# Mutating a minibinder against a DUF2750 protein

The target was a DUF2750 domain-containing protein from Microbacteriaceae, possibly a single domain of it.

Target sequence: MIGEKLRYHGVALARLVAEAGQEVTIHALKDRSHCAYAVNDDVIFVKYSTSRLSPWRFAFSDDQRAELEELACEYPAVWIVLVCGPEGVLTIPWADVLTELLGENDEGAFSLQASRKRGEKFRLSGIWDAPLVISEKDFPSRLFD

Starting minibinder, 65 residues: REEAELSEEERRELIEAYRELRGDVEDEDTRARVLAAYRFAAAVEAGKPATLTFRSDTGRAEIRF

This is the structural model for those sequences.
Amino acid sequence: MIGEKLRYHGVALARLVAEAGQEVTIHALKDRSHCAYAVNDDVIFVKYSTSRLSPWRFAFSDDQRAELEELACEYPAVWIVLVCGPEGVLTIPWADVLTELLGENDEGAFSLQASRKRGEKFRLSGIWDAPLVISEKDFPSRLFD
Amino acid sequence: REEAELSEEERRELIEAYRELRGDVEDEDTRARVLAAYRFAAAVEAGKPATLTFRSDTGRAEIRF
């Protein structure tokens, strides 16, 4: 039986090498939460939800928040990658999560929620902010714009 | 288990997981790239240093340890 993390992280990584359309070099970073991968000069930070249907929730611990902030100081771009069960993979810059989905006093642990009505694009929200509409087609191509 | 090896059953399960998101895997080159990504992920989970590279000049994905 395959592990849960292998299943969901693997889907994201497989799409990178299958769909990037250009040279890609990937290695795991030695982050404390084991969510971060270097992808060329940038970073992806991968979270997943095993829910088969909307909504999908993603909790980021205090340590994961600190790791994202550290990575943002070290690399040109840090992308959040959200594997929403079997339905899609979303991506958004960490900088946009900070400015669009979290409150100005939001520190430490946080959560994001993805949802989708049939026939519509995904919506991504922080608990307290209005949702963003995210095209699932952004992943992986937007990483290489 | 061995860090870079996937059993035949594991390969089947992982290809099926990929197909749920992307539909059918139509050619052997794409299938090989997908399986390389999964072998990389398995190596990472086992704690092995690994690099996964897709090269546009060869059309191939490779893992270095």

The binder's first helix lay against target I2, R7 and R15, with E20 forming salt bridges to target R7 and R52. Its second helix covered the target's helical face from L6 to V17 and reached target I26, A28 and Y37. Binder L52 and F54 made backbone hydrogen bonds to target strand residues I26 and V24.

All structures and outcomes here were computed, not measured. Each candidate was built on the incumbent, the best design so far, and compared with it. Residues belong to the binder unless labelled as the target's.

## Candidate 1

F40→M was predicted to be damaging. Methionine kept target L13, I26 and H27 and added A28, but lost target Y37. A flexible chain probably filled this site less well than a flat ring. F40 stayed.

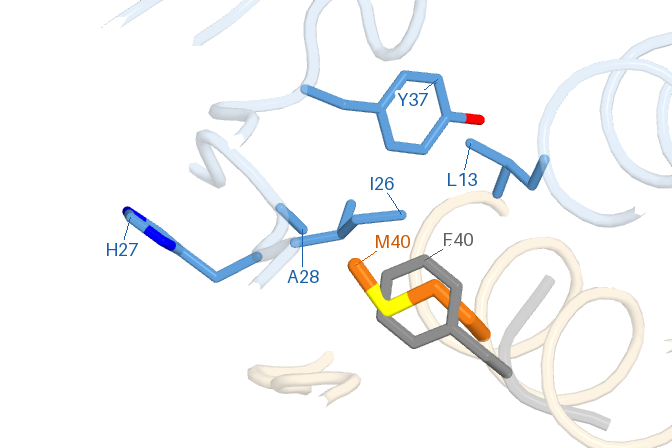
F40→M beside target L13, I26, H27, A28 and Y37, with the old side chain gray, the new one orange and the target blue. Only one of the repeated predictions is pictured each time, with dashes for its possible hydrogen bonds; the description keeps to bonds found in a majority of the models.

## Candidate 2

R22→E was predicted to be tolerated, with no real gain. This loop arginine had paired with target E19 while sitting near the like-charged target R15. Glutamate reversed those relationships, apparently an even trade, and was not kept.

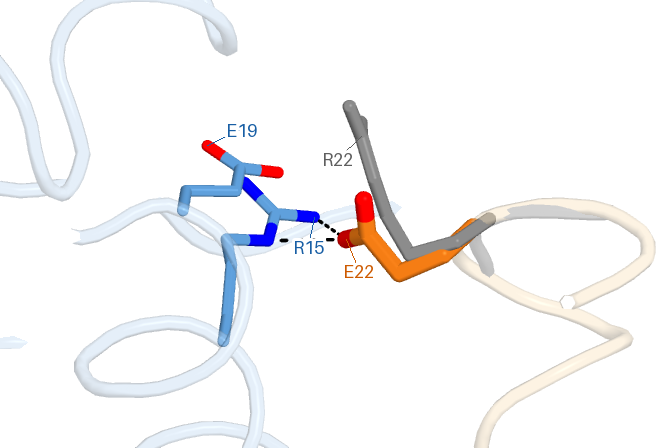
R22→E with target R15 and E19.

## Candidate 3

With A17→I, predicted affinity rose sharply. Alanine in the first helix had touched only target R7, whereas isoleucine also reached target I2, plausibly burying more nonpolar surface. Elsewhere, R22 gained a hydrogen bond to the backbone of target E87. This became the incumbent.

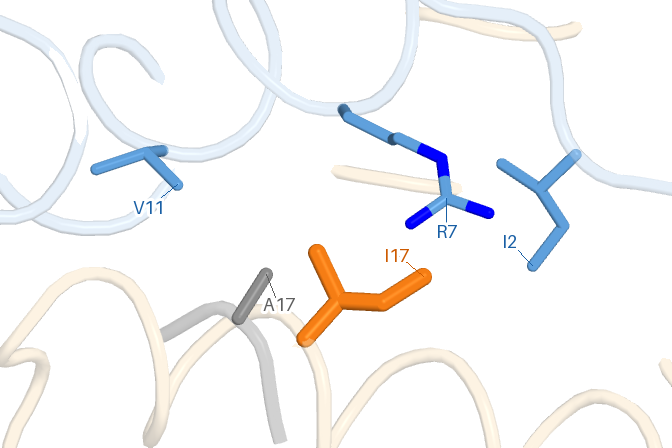
A17→I with target I2, R7 and V11.

## Candidate 4

L21→N, Y38→F and L52→I together were predicted to be advantageous. N21 gave up target Y8 and P86 but hydrogen-bonded to target R15. Without its hydroxyl, residue 38 lost hydrogen bonds to the target backbone and shifted from target L6, R7 and G10 to G10, V11 and A14. I52 preserved the strand pairing. Their separate effects were unknown, and all three were carried forward.

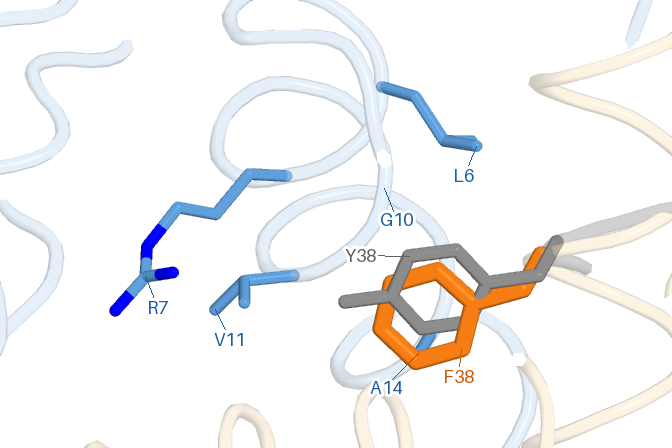
Y38→F with target L6, R7, G10, V11 and A14.

## Candidate 5

Predicted binding was much weaker with E10→L, A37→L, F38→Y and I52→L. L10 added target M1, and L52 kept the strand contacts. L37 traded target V17 for G10 and L13, while Y38 left the G10–A14 patch for target I2. The larger residue 37 may have crowded its neighbor out. The incumbent stood.

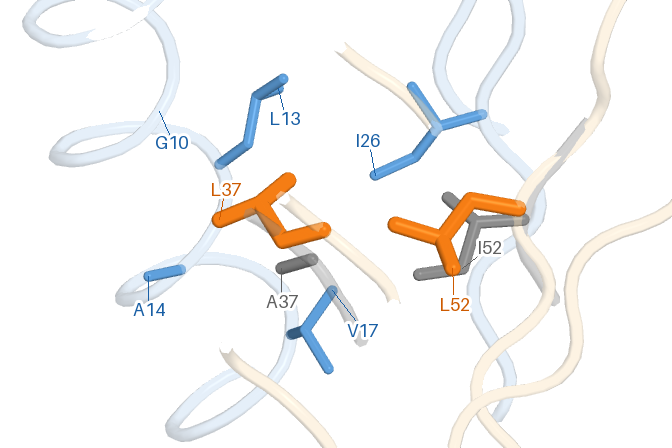
I52→L and A37→L with target G10, L13, A14, V17 and I26.

## Candidate 6

E13→F, Y18→R and V44→A were predicted to be very harmful. F13 spread onto target G10, V11 and A14, but R18 lost tyrosine's hold on target A14 and R15, perhaps repelled by the latter. A44 only grazed target A28, against which valine had packed. None was retained.

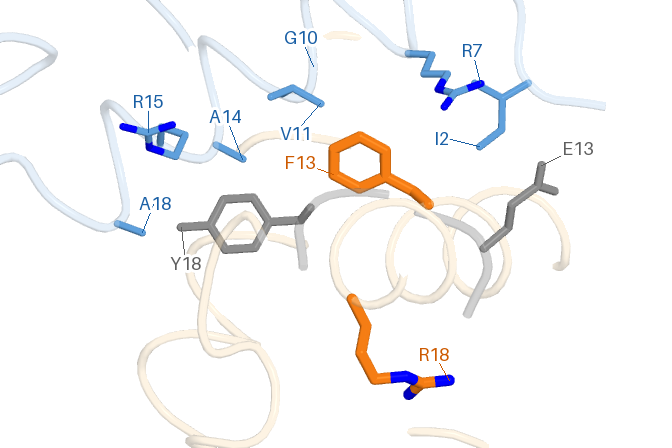
E13→F and Y18→R with target I2, R7, G10, V11, A14 and R15.

## Candidate 7

A42→K was predicted to be harmless but no improvement. Both side chains rested against target L6, suggesting room in this part of the second helix for a long, charged residue. A42 remained.

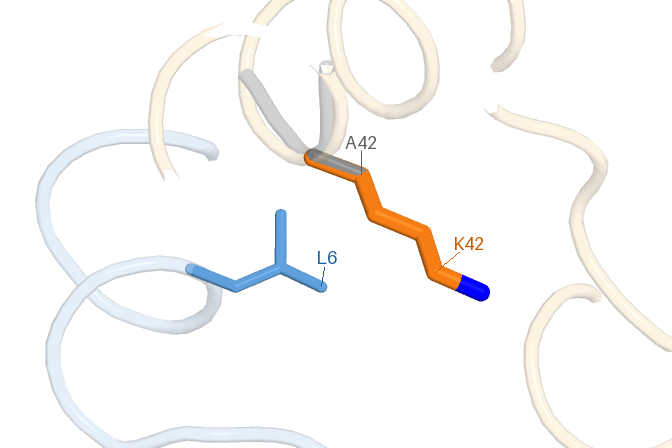
A42→K with target L6.

## Candidate 8

Predicted affinity fell with E10→R, L14→M and Y18→N. R10 moved from target I2 to M1, and M14 stayed on target I2. N18 scarcely reached target A14 and lost R15, again suggesting that the tyrosine ring supplied useful packing. The set was dropped.

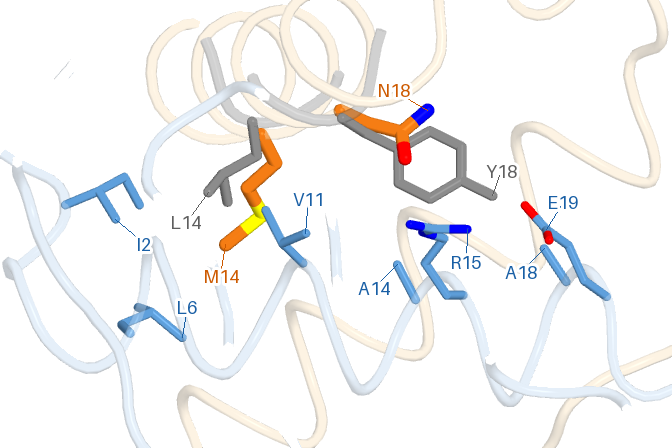
Y18→N and L14→M with target I2, L6, V11, A14 and R15.

## Candidate 9

L14→R, I17→V, E20→D and A61→V left predicted binding about the same. V17 still met target R7, though the shorter D20 lost its salt bridge there. R14 and V61 made only glancing contacts. New hydrogen bonds, from E13 to the backbone of target I2 and from Y18 to target E19, may have compensated. The incumbent was unchanged.

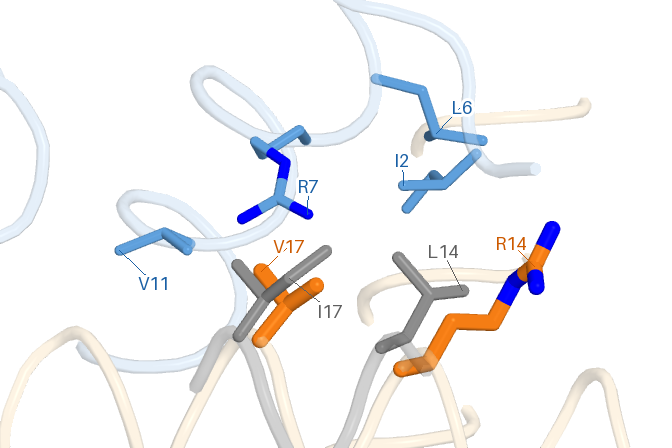
I17→V and L14→R with target I2, L6, R7 and V11.

## Candidate 10

The candidate with A37→V, F40→L, I52→L and F54→N was expected to be a weaker binder. V37 added target L13, but L40 retained only target I26. L52 and N54 kept their backbone hydrogen bonds while losing packing on target I26 and V24, respectively. Strand pairing probably could not replace side-chain coverage, and the candidate was set aside.

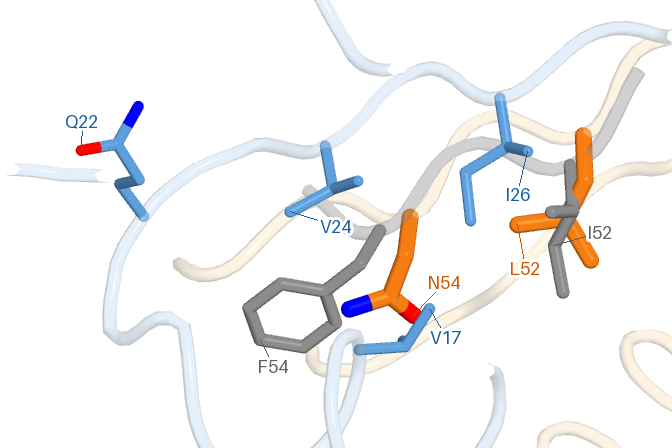
F54→N and I52→L with target V17, Q22, V24 and I26.

## Candidate 11

L14→Q, A37→N and T53→S were predicted to be severely damaging. No reliable bound arrangement emerged, so there were no new contacts to interpret. Previously, L14 had touched target I2, A37 had sat against target A14 and V17, and T53 had hydrogen-bonded to target T25. Polar asparagine may have suited the nonpolar patch poorly. Nothing was kept.

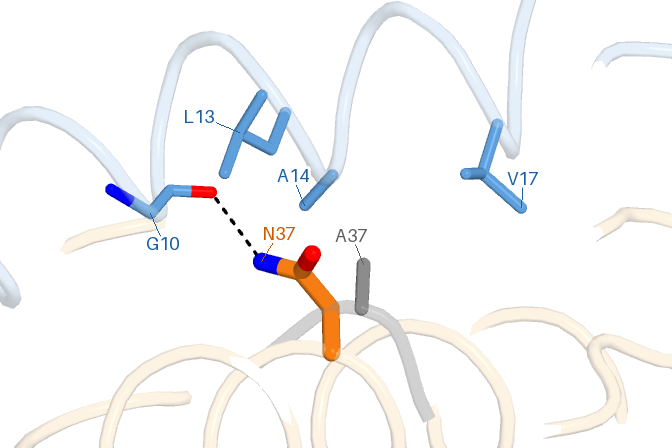
A37→N with target G10, L13, A14 and V17.

## Candidate 12

Predicted binding was weaker after E13→Y, I17→A, V34→I and A61→Y. Y13 gained a hydrogen bond to target R7, I34 settled against target A14, and Y61 found no lasting partner. A17 still touched target R7, so the contacts explained little, although reversing candidate 3 was a plausible cost. The incumbent held.

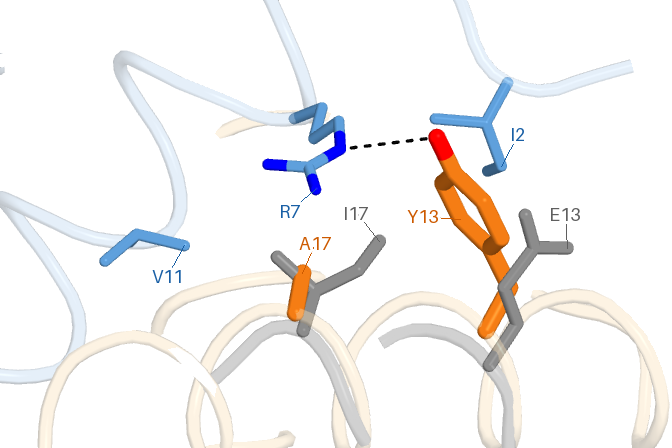
E13→Y and I17→A with target I2, R7 and V11.

## Candidate 13

With E20→I, V44→F and I52→L, predicted affinity fell steeply. I20 could not form the salt bridge to target R7. F44 added target H34 and Y37, and L52 added target V17, yet A37, F38 and T53 each lost contact with part of the target. The bulky F44 may have shifted the binder. All were discarded.

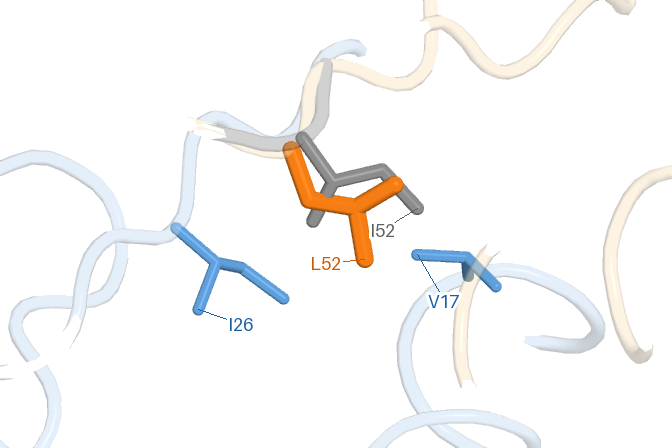
I52→L with target V17 and I26.

## Candidate 14

L14→I, F38→Y, F40→Y and A61→G were predicted to be strongly harmful. I14 stayed on target I2, and G61 had no stable contact. Both tyrosines hydrogen-bonded to the target backbone, but Y40 lost target Y37, and F54 lost its packing on target Q22 and V24. Accommodating the hydroxyls may have cost more than their bonds returned. The incumbent remained.

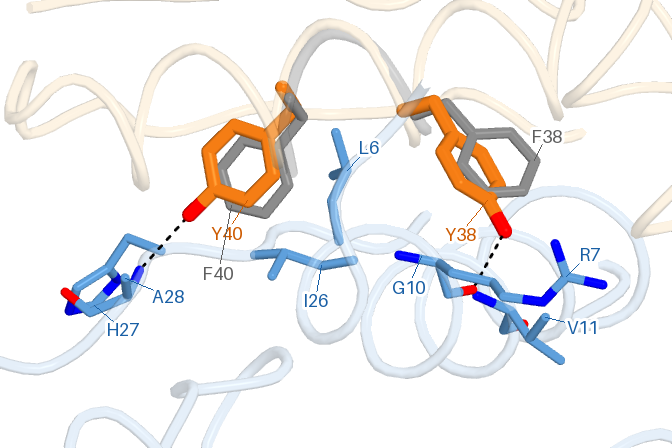
F38→Y and F40→Y with target R7, G10, V11, I26, H27 and A28.

## Candidate 15

F38→V, E45→L and F54→T gave what was expected to be a far weaker binder. L45 packed against target K5 and L6, and T54 added hydrogen bonds to the target backbone. However, V38 only brushed target L6 and G10, probably being too short to cover the helix face. The mutations were not adopted.

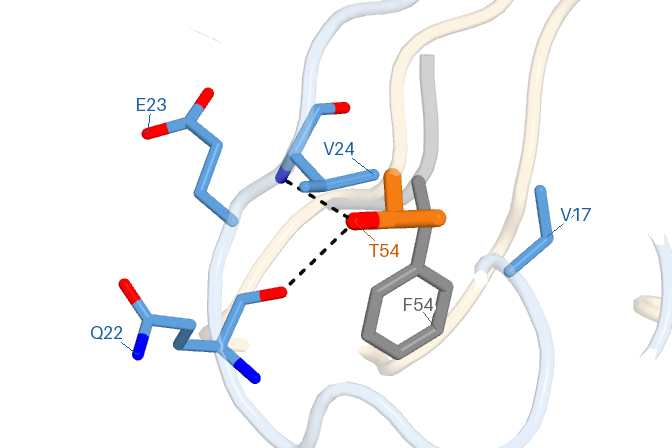
F54→T with target V17, Q22, E23 and V24.

## Candidate 16

F38→L alone was predicted to be damaging. Leucine kept target G10 and A14 but lost V11. Small glycine and alanine residues leave a shallow surface on a helix, which a broad ring probably covered better. F38 stayed.

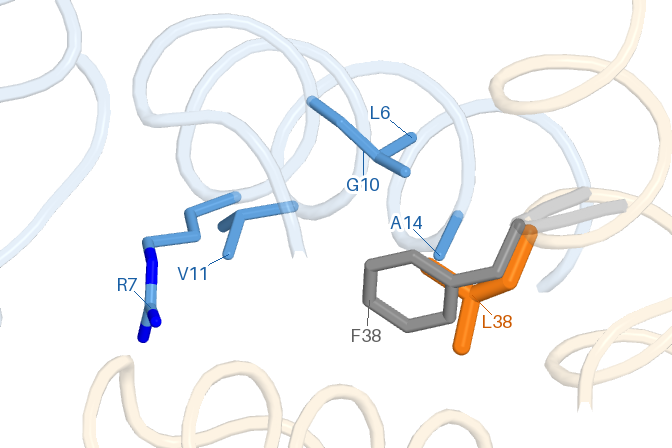
F38→L with target L6, R7, G10, V11 and A14.

## Candidate 17

L14→A, R22→K, E45→M and S56→P were predicted to be helpful. M45 lay against target K5, L6 and H9, where glutamate had made little contact. K22 hydrogen-bonded to the backbone of target E87, despite nearby target R116, and P56 extended its loop's contact from target Q22 to E23. These gains apparently outweighed A14's looser contact with target I2, though none was isolated. All four were kept.

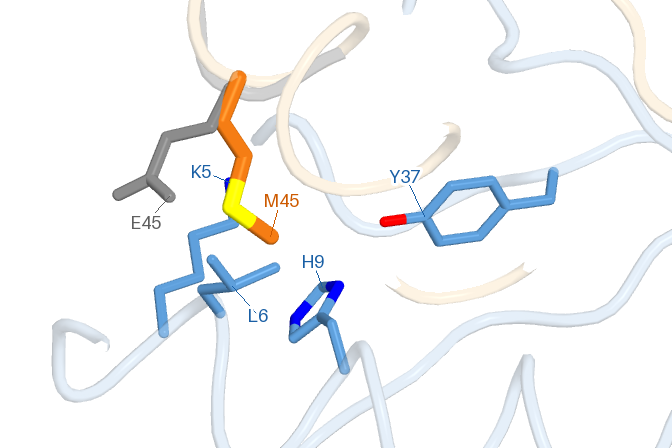
E45→M with target K5, L6, H9 and Y37.

## The final design

Candidate 17 was the best overall, with much stronger predicted binding than the start and a confidently modelled interface. It combined the mutations of candidates 3, 4 and 17.

Final sequence: REEAELSEEERREAIEIYRENKGDVEDEDTRARVLAAFRFAAAVMAGKPATITFRPDTGRAEIRF

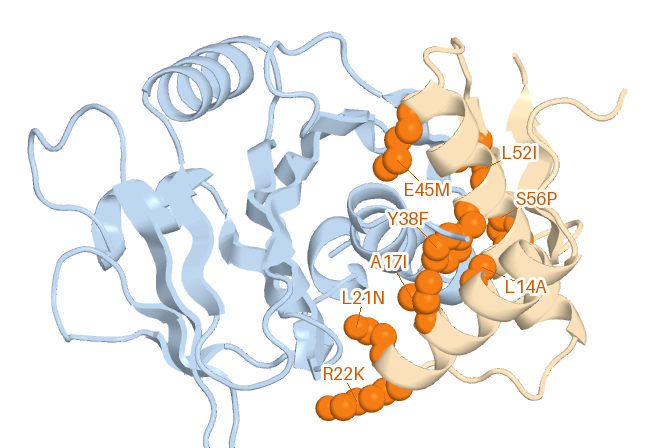
The final complex, with the target pale blue, the binder pale orange and side chains that differ from the start as orange spheres.

## What the target wants

The predictions favored nonpolar coverage of the target's helix and adjoining strand. Single mutations gave the clearest evidence: isoleucine over alanine at binder 17, near target I2 and R7; phenylalanine over leucine at 38, across target G10 and A14; and phenylalanine over methionine at 40, against target L13, I26 and Y37.

Combined mutations more tentatively favored alanine at 37, valine at 44, tyrosine at 18 and an acidic residue at 20 near target R7. They also supported I52 and F54 along the target strand, with N21, K22, M45 and P56 around the edges. Positions 22 and 42 tolerated changes in charge.

The predictions argued against replacing the rings at 18, 38, 40 and 54, adding hydroxyls at 38 or 40, and putting bulky or polar residues at 37. Extra hydrogen bonds did not reliably make up for lost packing.